# Side chains at the interface of a minibinder and a DUF6957 protein

Let's begin with the surface the binder covers. On one side, a helix near the target's N terminus and another near its C terminus offer hydrophobic side chains, bordered by acidic ones. On the other, strands and loops present a more polar mix. The target is a DUF6957 domain-containing protein from Pseudomonas.

Here is its sequence: MQADLIEDVLCGPAQMFGGSRLGDEELIQLACEEFKGQSFCIVRNWMMLDLLLSDTQEREVRKQGLQPTVLFINHAVFDNEARVQTGDGFITGYQKDFHGCFFESEDALYILAGRGARKHVSLPAFQALSAYANVGITA

And here is our starting minibinder, 78 residues long: SELDRERLETDRPGARRFIEEALRVAREGESAQEFFRALAALSALLMQYINYSDDQEMIEEILRAIKIVRDRLAEAMQ

Modelled complex:
Amino acid sequence: MQADLIEDVLCGPAQMFGGSRLGDEELIQLACEEFKGQSFCIVRNWMMLDLLLSDTQEREVRKQGLQPTVLFINHAVFDNEARVQTGDGFITGYQKDFHGCFFESEDALYILAGRGARKHVSLPAFQALSAYANVGITA
Amino acid sequence: SELDRERLETDRPGARRFIEEALRVAREGESAQEFFRALAALSALLMQYINYSDDQEMIEEILRAIKIVRDRLAEAMQ
Repeated sequence: MQADLIEDVLCGPAQMFGGSRLGDEELIQLACEEFKGQSFCIVRNWMMLDLLLSDTQEREVRKQGLQPTVLFINHAVFDNEARVQTGDGFITGYQKDFHGCFFESEDALYILAGRGARKHVSLPAFQALSAYANVGITA
Repeated sequence: SELDRERLETDRPGARRFIEEALRVAREGESAQEFFRALAALSALLMQYINYSDDQEMIEEILRAIKIVRDRLAEAMQ
């Protein structure tokens, strides 16, 4: 059952989105110049997950000035503070803001490169995904 | 777009090597984390081919690999 939930999130229908069409080297150079002094991470193979939280949970998130949306990332390209290794997959904190290819979360700015997706995800499916998505990222 | 299709055609050998690596993980791996990472990687590849390519042979290969890896993940989660 949990494997079914994970497969549905990863492989099921989603709305397709395009991020930056720039290559990795150019993105790194531009991001380092534009976002000096900020925590940022350039990512590929990403999916925005709109979480179907309970009413109470959703109100609490929005009360903090956040949205109940997170980013699922398959491949970190470059993290300017080396919080994650190149190639790592993980889930971000909740969205503060989203414009163009810039997903600002509680923890950092995520620069979305290449093609990605967006979908709604139930709380049980998100919990199943979360159990495995962040393993090996933090010390 | 046509640029996406051309990129996927050029990178076909890379996609096949990637599928082969995921299948190796399914045969030789032991942990749910290994299978999860392989599944997530295959799903990203699937989404590119399904949405931006007409390479039905590659799509079918990716789907077969997904089934194998997903079954290993399910076993490891028990």

The binder lays its second helix across this surface, while its third runs beside the target's N-terminal helix. Every complex we examine is a computed model, so the binding outcomes are predictions, not measurements. Each mutant is made from, and compared with, the best design so far, which we call the template.

## L73V

Our first mutant, L73V, is predicted to bind far worse. In the template, L73 on helix 3 rests against target A3 and I6. With valine there, the binder cannot be placed reliably, so we can only infer that the shorter side chain fails to reach this hydrophobic patch. We keep leucine.

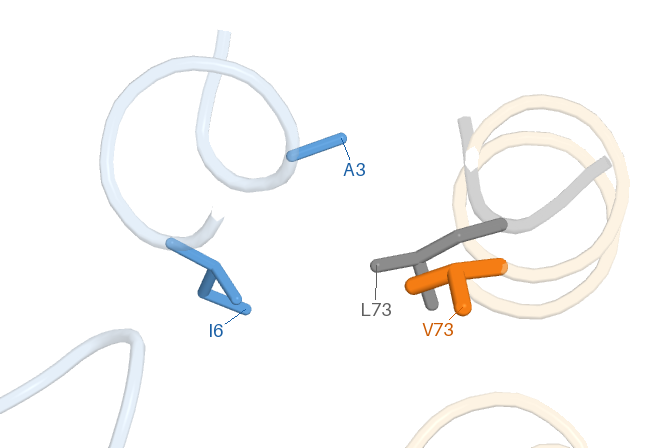
L73V beside target A3 and I6, with the old side chain gray, the new one orange and target residues blue. The close-ups each come from a single predicted structure, whose polar contacts are dashed; some don't hold up in repeat predictions, and the text doesn't count them.

## M58A

M58A is predicted to be tolerated. Neither methionine nor alanine at this helix 3 position keeps contact with the target, which likely explains the indifference. The template stays, as it does after any neutral result.

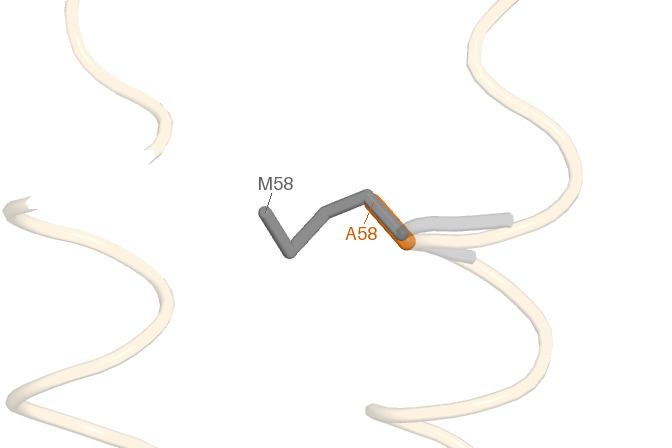
M58A, with no target residue near enough to draw.

## R5V

With R5V, the design is predicted to bind better. The arginine, in the binder's N-terminal loop, has no regular partner, and valine only grazes target N45. But its neighbors rearrange: binder D4 loses its salt bridge to target R115, while binder E6 pairs with target R21, meets G114 and hydrogen-bonds to the R115 backbone. The benefit may therefore be indirect. This mutant becomes the template.

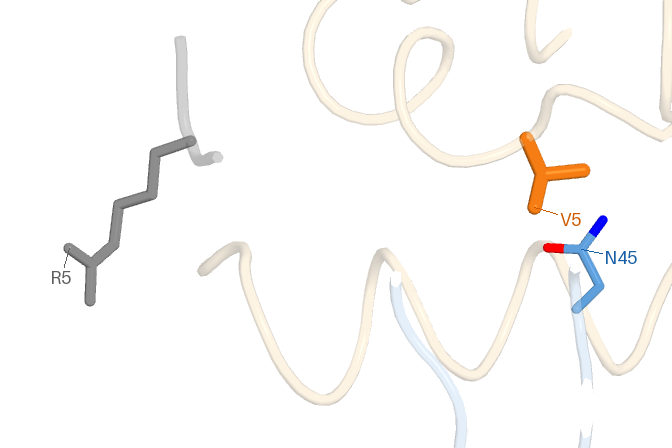
R5V near target N45, with the old binder laid onto the new pose.

## R37P

R37P is predicted to be severely damaging. The arginine merely brushes target G89, and proline makes no lasting contact, yet losses spread: binder E6, Q33 and L46 part from target R21, Y132 and C11, respectively. Proline lacks the backbone hydrogen a helix relies on, so it plausibly distorts helix 2. We leave it behind.

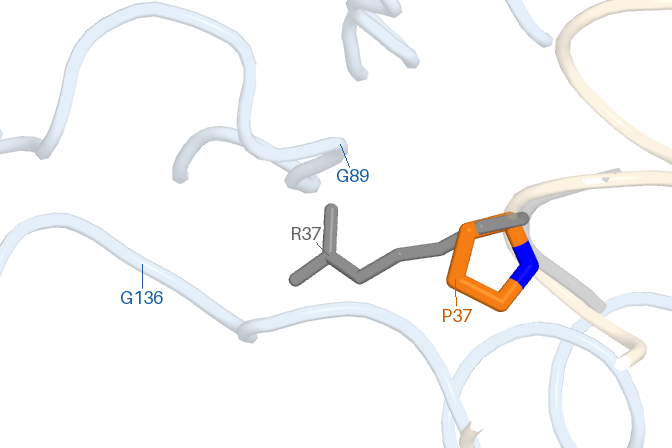
R37P with target G89 and G136.

## I66M

Next is I66M, predicted to bind much worse. Isoleucine on helix 3 touches target E7 and C11; methionine keeps only C11. Binder A40 gains contact with target L10, but binder Q33, L46 and R70 lose their packing against target Y132, C11 and A3. Perhaps the longer side chain nudges the helices out of place. The template is unchanged.

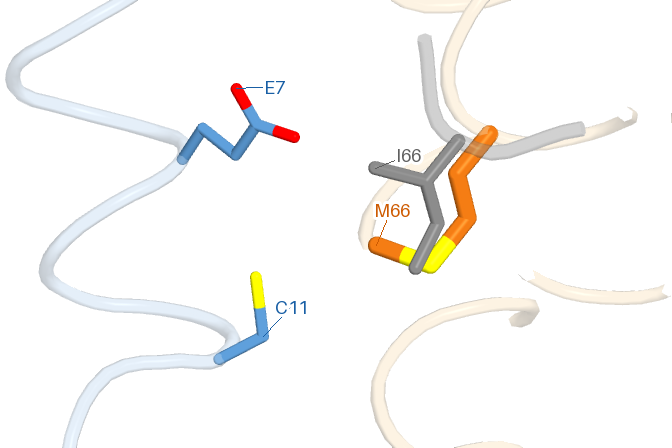
I66M beside target E7 and C11.

## L3I

Predicted binding holds level with L3I. In the binder's loop, leucine leans on target H75 and its backbone hydrogen-bonds to N45; isoleucine only skims both. Those contacts appear dispensable, and the template stands.

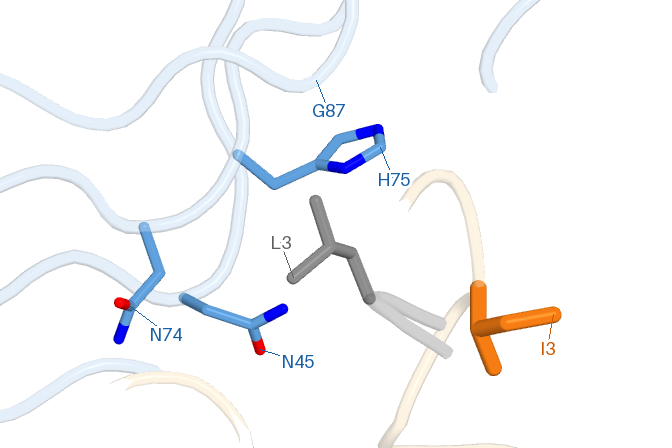
L3I with target N45, N74, H75 and G87.

## A40V

The A40V mutant is predicted to bind about as well as the template. Alanine on helix 2 hardly reaches target L10, F72 and N74, whereas valine settles against L10 and F72. Salt bridges also reshuffle elsewhere. The added hydrophobic contact brings no net gain, so alanine stays.

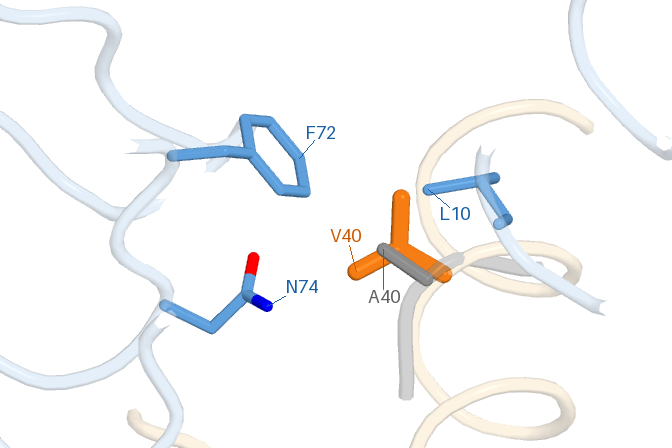
A40V facing target L10, F72 and N74.

## I50R

I50R is predicted to be advantageous. Isoleucine on helix 2 has no consistent partner, but arginine hydrogen-bonds to the backbone of target C11 and G12. There the target's helix ends, and exposed carbonyls would suit a hydrogen-bond donor. The pose also shifts: binder R37 pairs with target D88, and binder V5 and E6 move onto target N74 and H75, with E6 leaving its earlier partners. Any of this could contribute. We carry I50R forward.

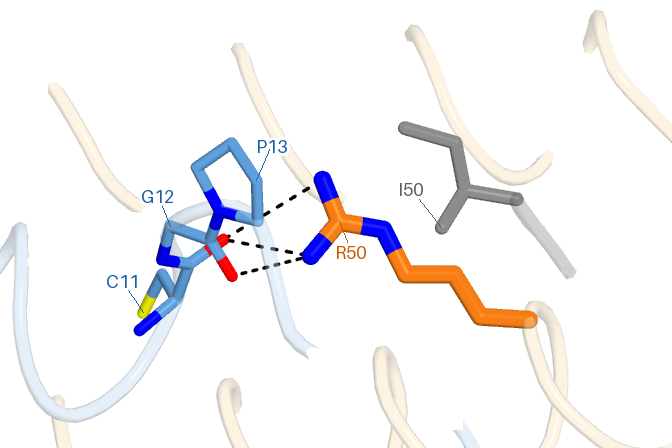
I50R beside target C11, G12 and P13.

## R70K

R70K makes no appreciable difference to predicted binding. Like arginine, lysine on helix 3 forms salt bridges with target D4 and E7 and touches A3. Either positive side chain seems to serve this acidic edge. The template retains arginine.

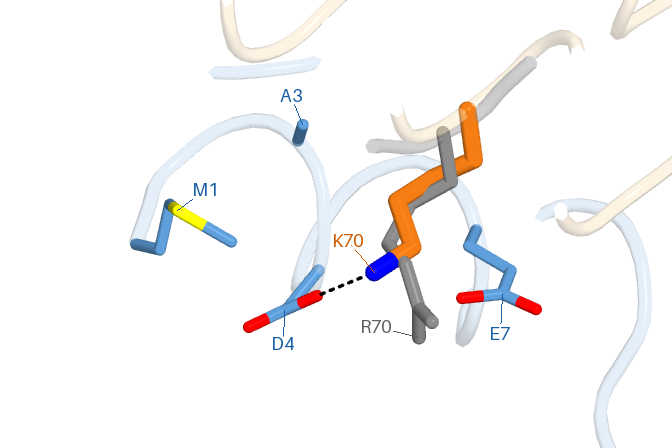
R70K with target M1, A3, D4 and E7.

## S43D+R50L

Together, S43D+R50L are predicted to be highly damaging. In the template, binder S43 lies against target L10, and R50 bonds to the C11 and G12 backbone. The mutant has no trustworthy pose. A charge beside leucine could be costly, as could a hydrophobic side chain beside backbone carbonyls, but we cannot separate the effects. Neither substitution is kept.

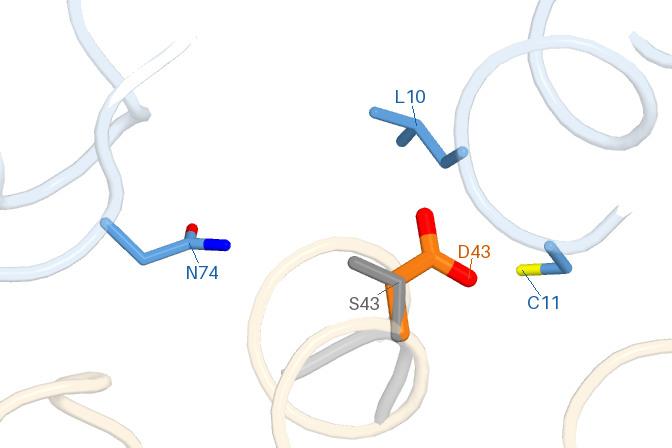
S43D near target L10, C11 and N74, with the mutant laid onto the earlier design's pose.

## N51L

N51L, on helix 2, is predicted to be tolerated. Leucine gives up asparagine's side-chain hydrogen bond to the target R115 backbone, but keeps the bond made by its own backbone, still contacts M16 and R115, and adds G116. Packing may compensate for the lost bond. We stay with asparagine.

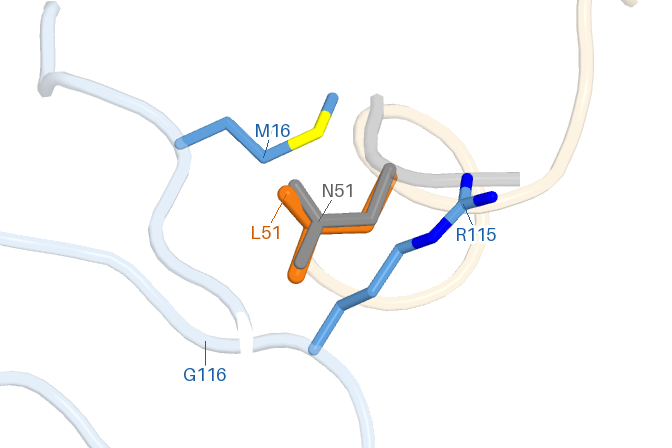
N51L against target M16, R115 and G116.

## E9P+I66A

The mutant E9P+I66A is predicted to bind better. Loop position 9 engages the target neither before nor after, and alanine at 66 only grazes target E7 and C11, where isoleucine sits firmly. Meanwhile binder L39 reaches target E7, S43 hydrogen-bonds to the target L10 backbone, and Q33 meets target D88. A smaller residue at 66 may let helix 2 settle, which would fit the methionine result, or proline may stiffen the loop. Both substitutions enter the template, with the credit unresolved.

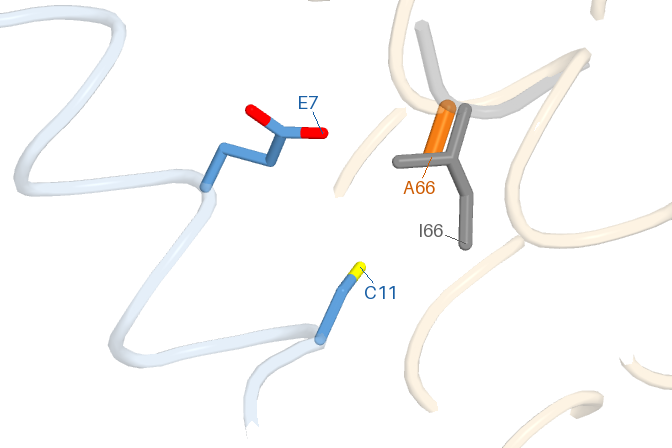
I66A beside target E7 and C11.

## Y52E

With Y52E, binding is predicted to stay much the same. Tyrosine on helix 2 lies against target R115 and bonds to its backbone; glutamate does neither, despite its complementary charge. A new hydrogen bond from binder N51 to the target G116 backbone may offset the loss. Tyrosine remains.

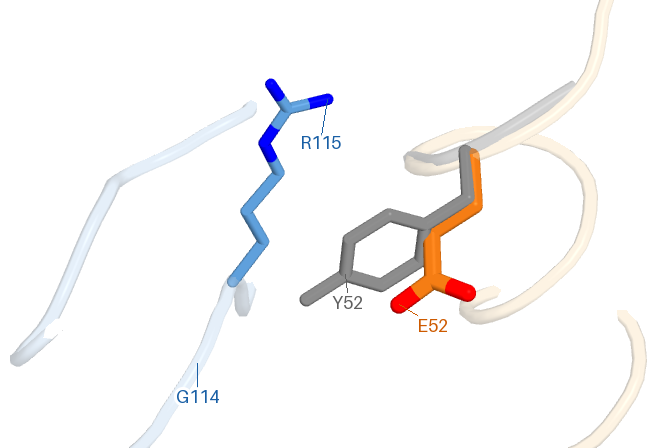
Y52E with target G114 and R115.

## L63I

L63I is predicted to be neutral. Leucine on helix 3 just reaches target C11, and isoleucine loses that faint contact. The position looks peripheral, and we keep the template.

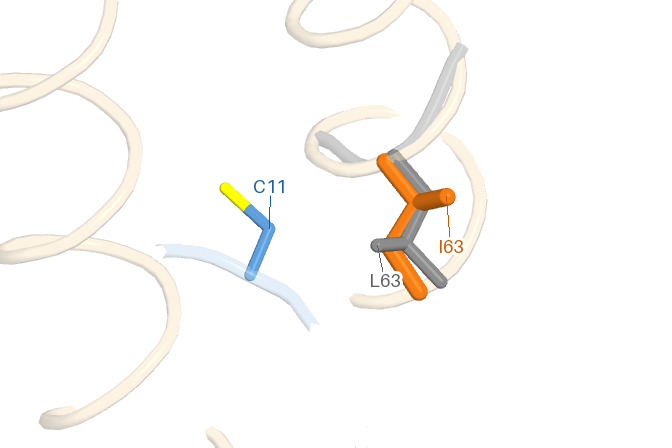
L63I near target C11.

## R50Q

Now R50Q, which is predicted to bind neither better nor worse. Notice that glutamine loses the hydrogen bonds to target C11 and G12, so those bonds alone are unlikely to explain arginine's earlier advantage. Perhaps polarity is what suits this position, or a new salt bridge from binder K67 to target E7 compensates. Arginine stays.

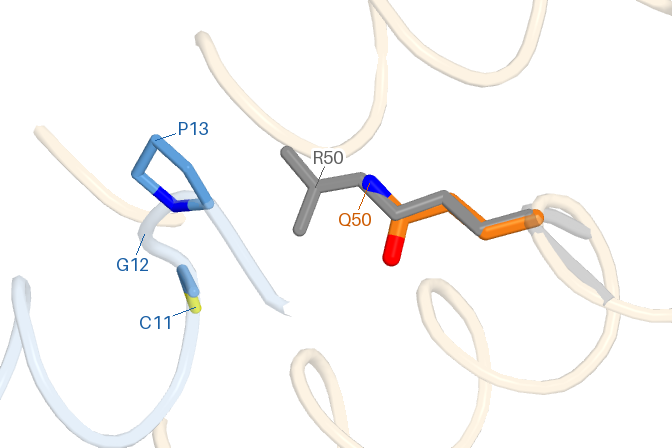
R50Q beside target C11, G12 and P13.

## M47L

The substitution M47L is predicted to be tolerated. The binder's methionine spans target N45, W46, M47 and G116, while leucine keeps only N45. Hydrogen bonds come and go elsewhere, but the contacts don't clearly explain why the loss costs so little. The template is unchanged.

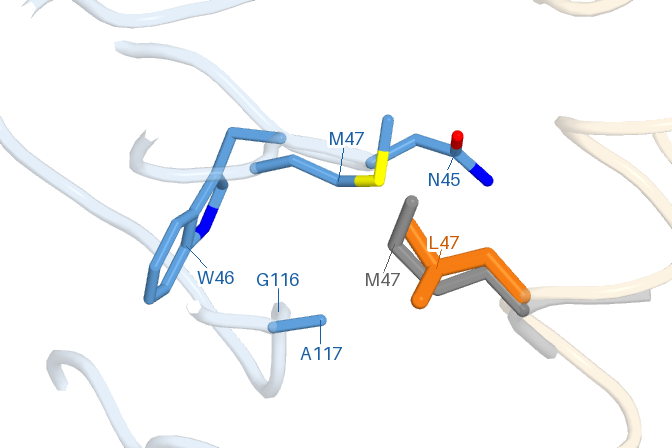
Binder M47L with target N45, W46, M47, G116 and A117.

## F36K+R70K

F36K+R70K is predicted to bind far worse. On helix 2, phenylalanine nestles among target I6, D88, L129, Y132 and A133; lysine holds only Y132, touching it and bonding to its backbone. Binder K70 keeps the salt bridge to target D4 but not E7. Since R70K alone is tolerated on an earlier template, the likelier cause is trading an aromatic ring for a charge in a largely hydrophobic pocket. We take neither forward.

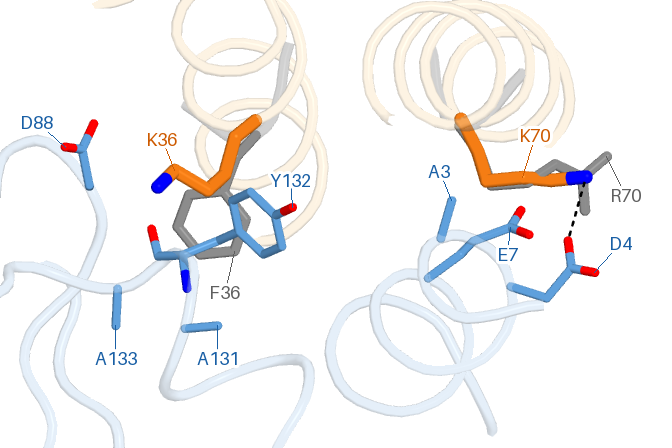
F36K+R70K with target residues including D4, E7, D88, Y132 and A133.

## A40Q+S43I

A40Q+S43I is predicted to be strongly damaging. Glutamine reaches beyond alanine to target D88 and G89 and hydrogen-bonds to N74. Isoleucine touches target L10 and C11 but cannot make serine's bond to the L10 backbone. Elsewhere, binder L73 comes away from target I6. The extra bulk may prop the interface open, though we cannot say which substitution is responsible. Both are dropped.

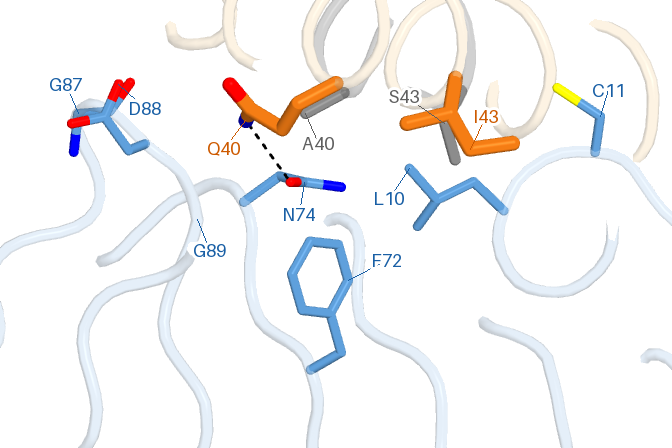
A40Q+S43I with target residues including L10, C11, N74, D88 and G89.

## R5V+E9P+I50R+I66A

The best design in the series carries R5V+E9P+I50R+I66A. It is predicted to bind far better than the start, with a confidently modeled interface.

Its sequence is: SELDVERLPTDRPGARRFIEEALRVAREGESAQEFFRALAALSALLMQYRNYSDDQEMIEEILRAAKIVRDRLAEAMQ

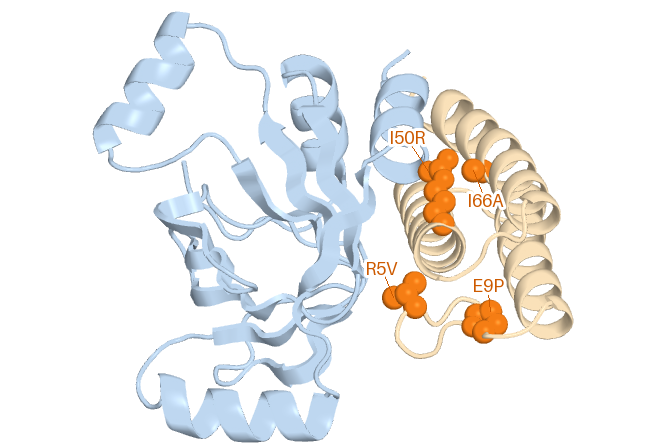
The final complex, with the target pale blue, the binder pale orange and side chains that differ from the start as orange spheres.

So what does this target want? The predictions favor hydrophobic anchors on its helices: leucine at binder position 73 against target A3 and I6, and probably an aromatic ring at 36 beside target L129 and Y132. Arginine or lysine at 70 complements target D4 and E7. At 50, near the end of the target's first helix, polar arginine or glutamine suits best.

Around target L10 and C11, the favored binder residues are small: alanine or valine at 40, serine at 43 and alanine at 66, although the evidence for those last two comes from paired substitutions. In the binder's loop, the favored design has valine at 5 and proline at 9, while positions 47, 51 and 52 contact the target yet accept change.

The predictions argue against proline within helix 2, a shorter side chain at 73 and methionine at 66. They also suggest keeping charges off the hydrophobic patches and avoiding extra bulk at 40 and 43 together, even when it adds contacts.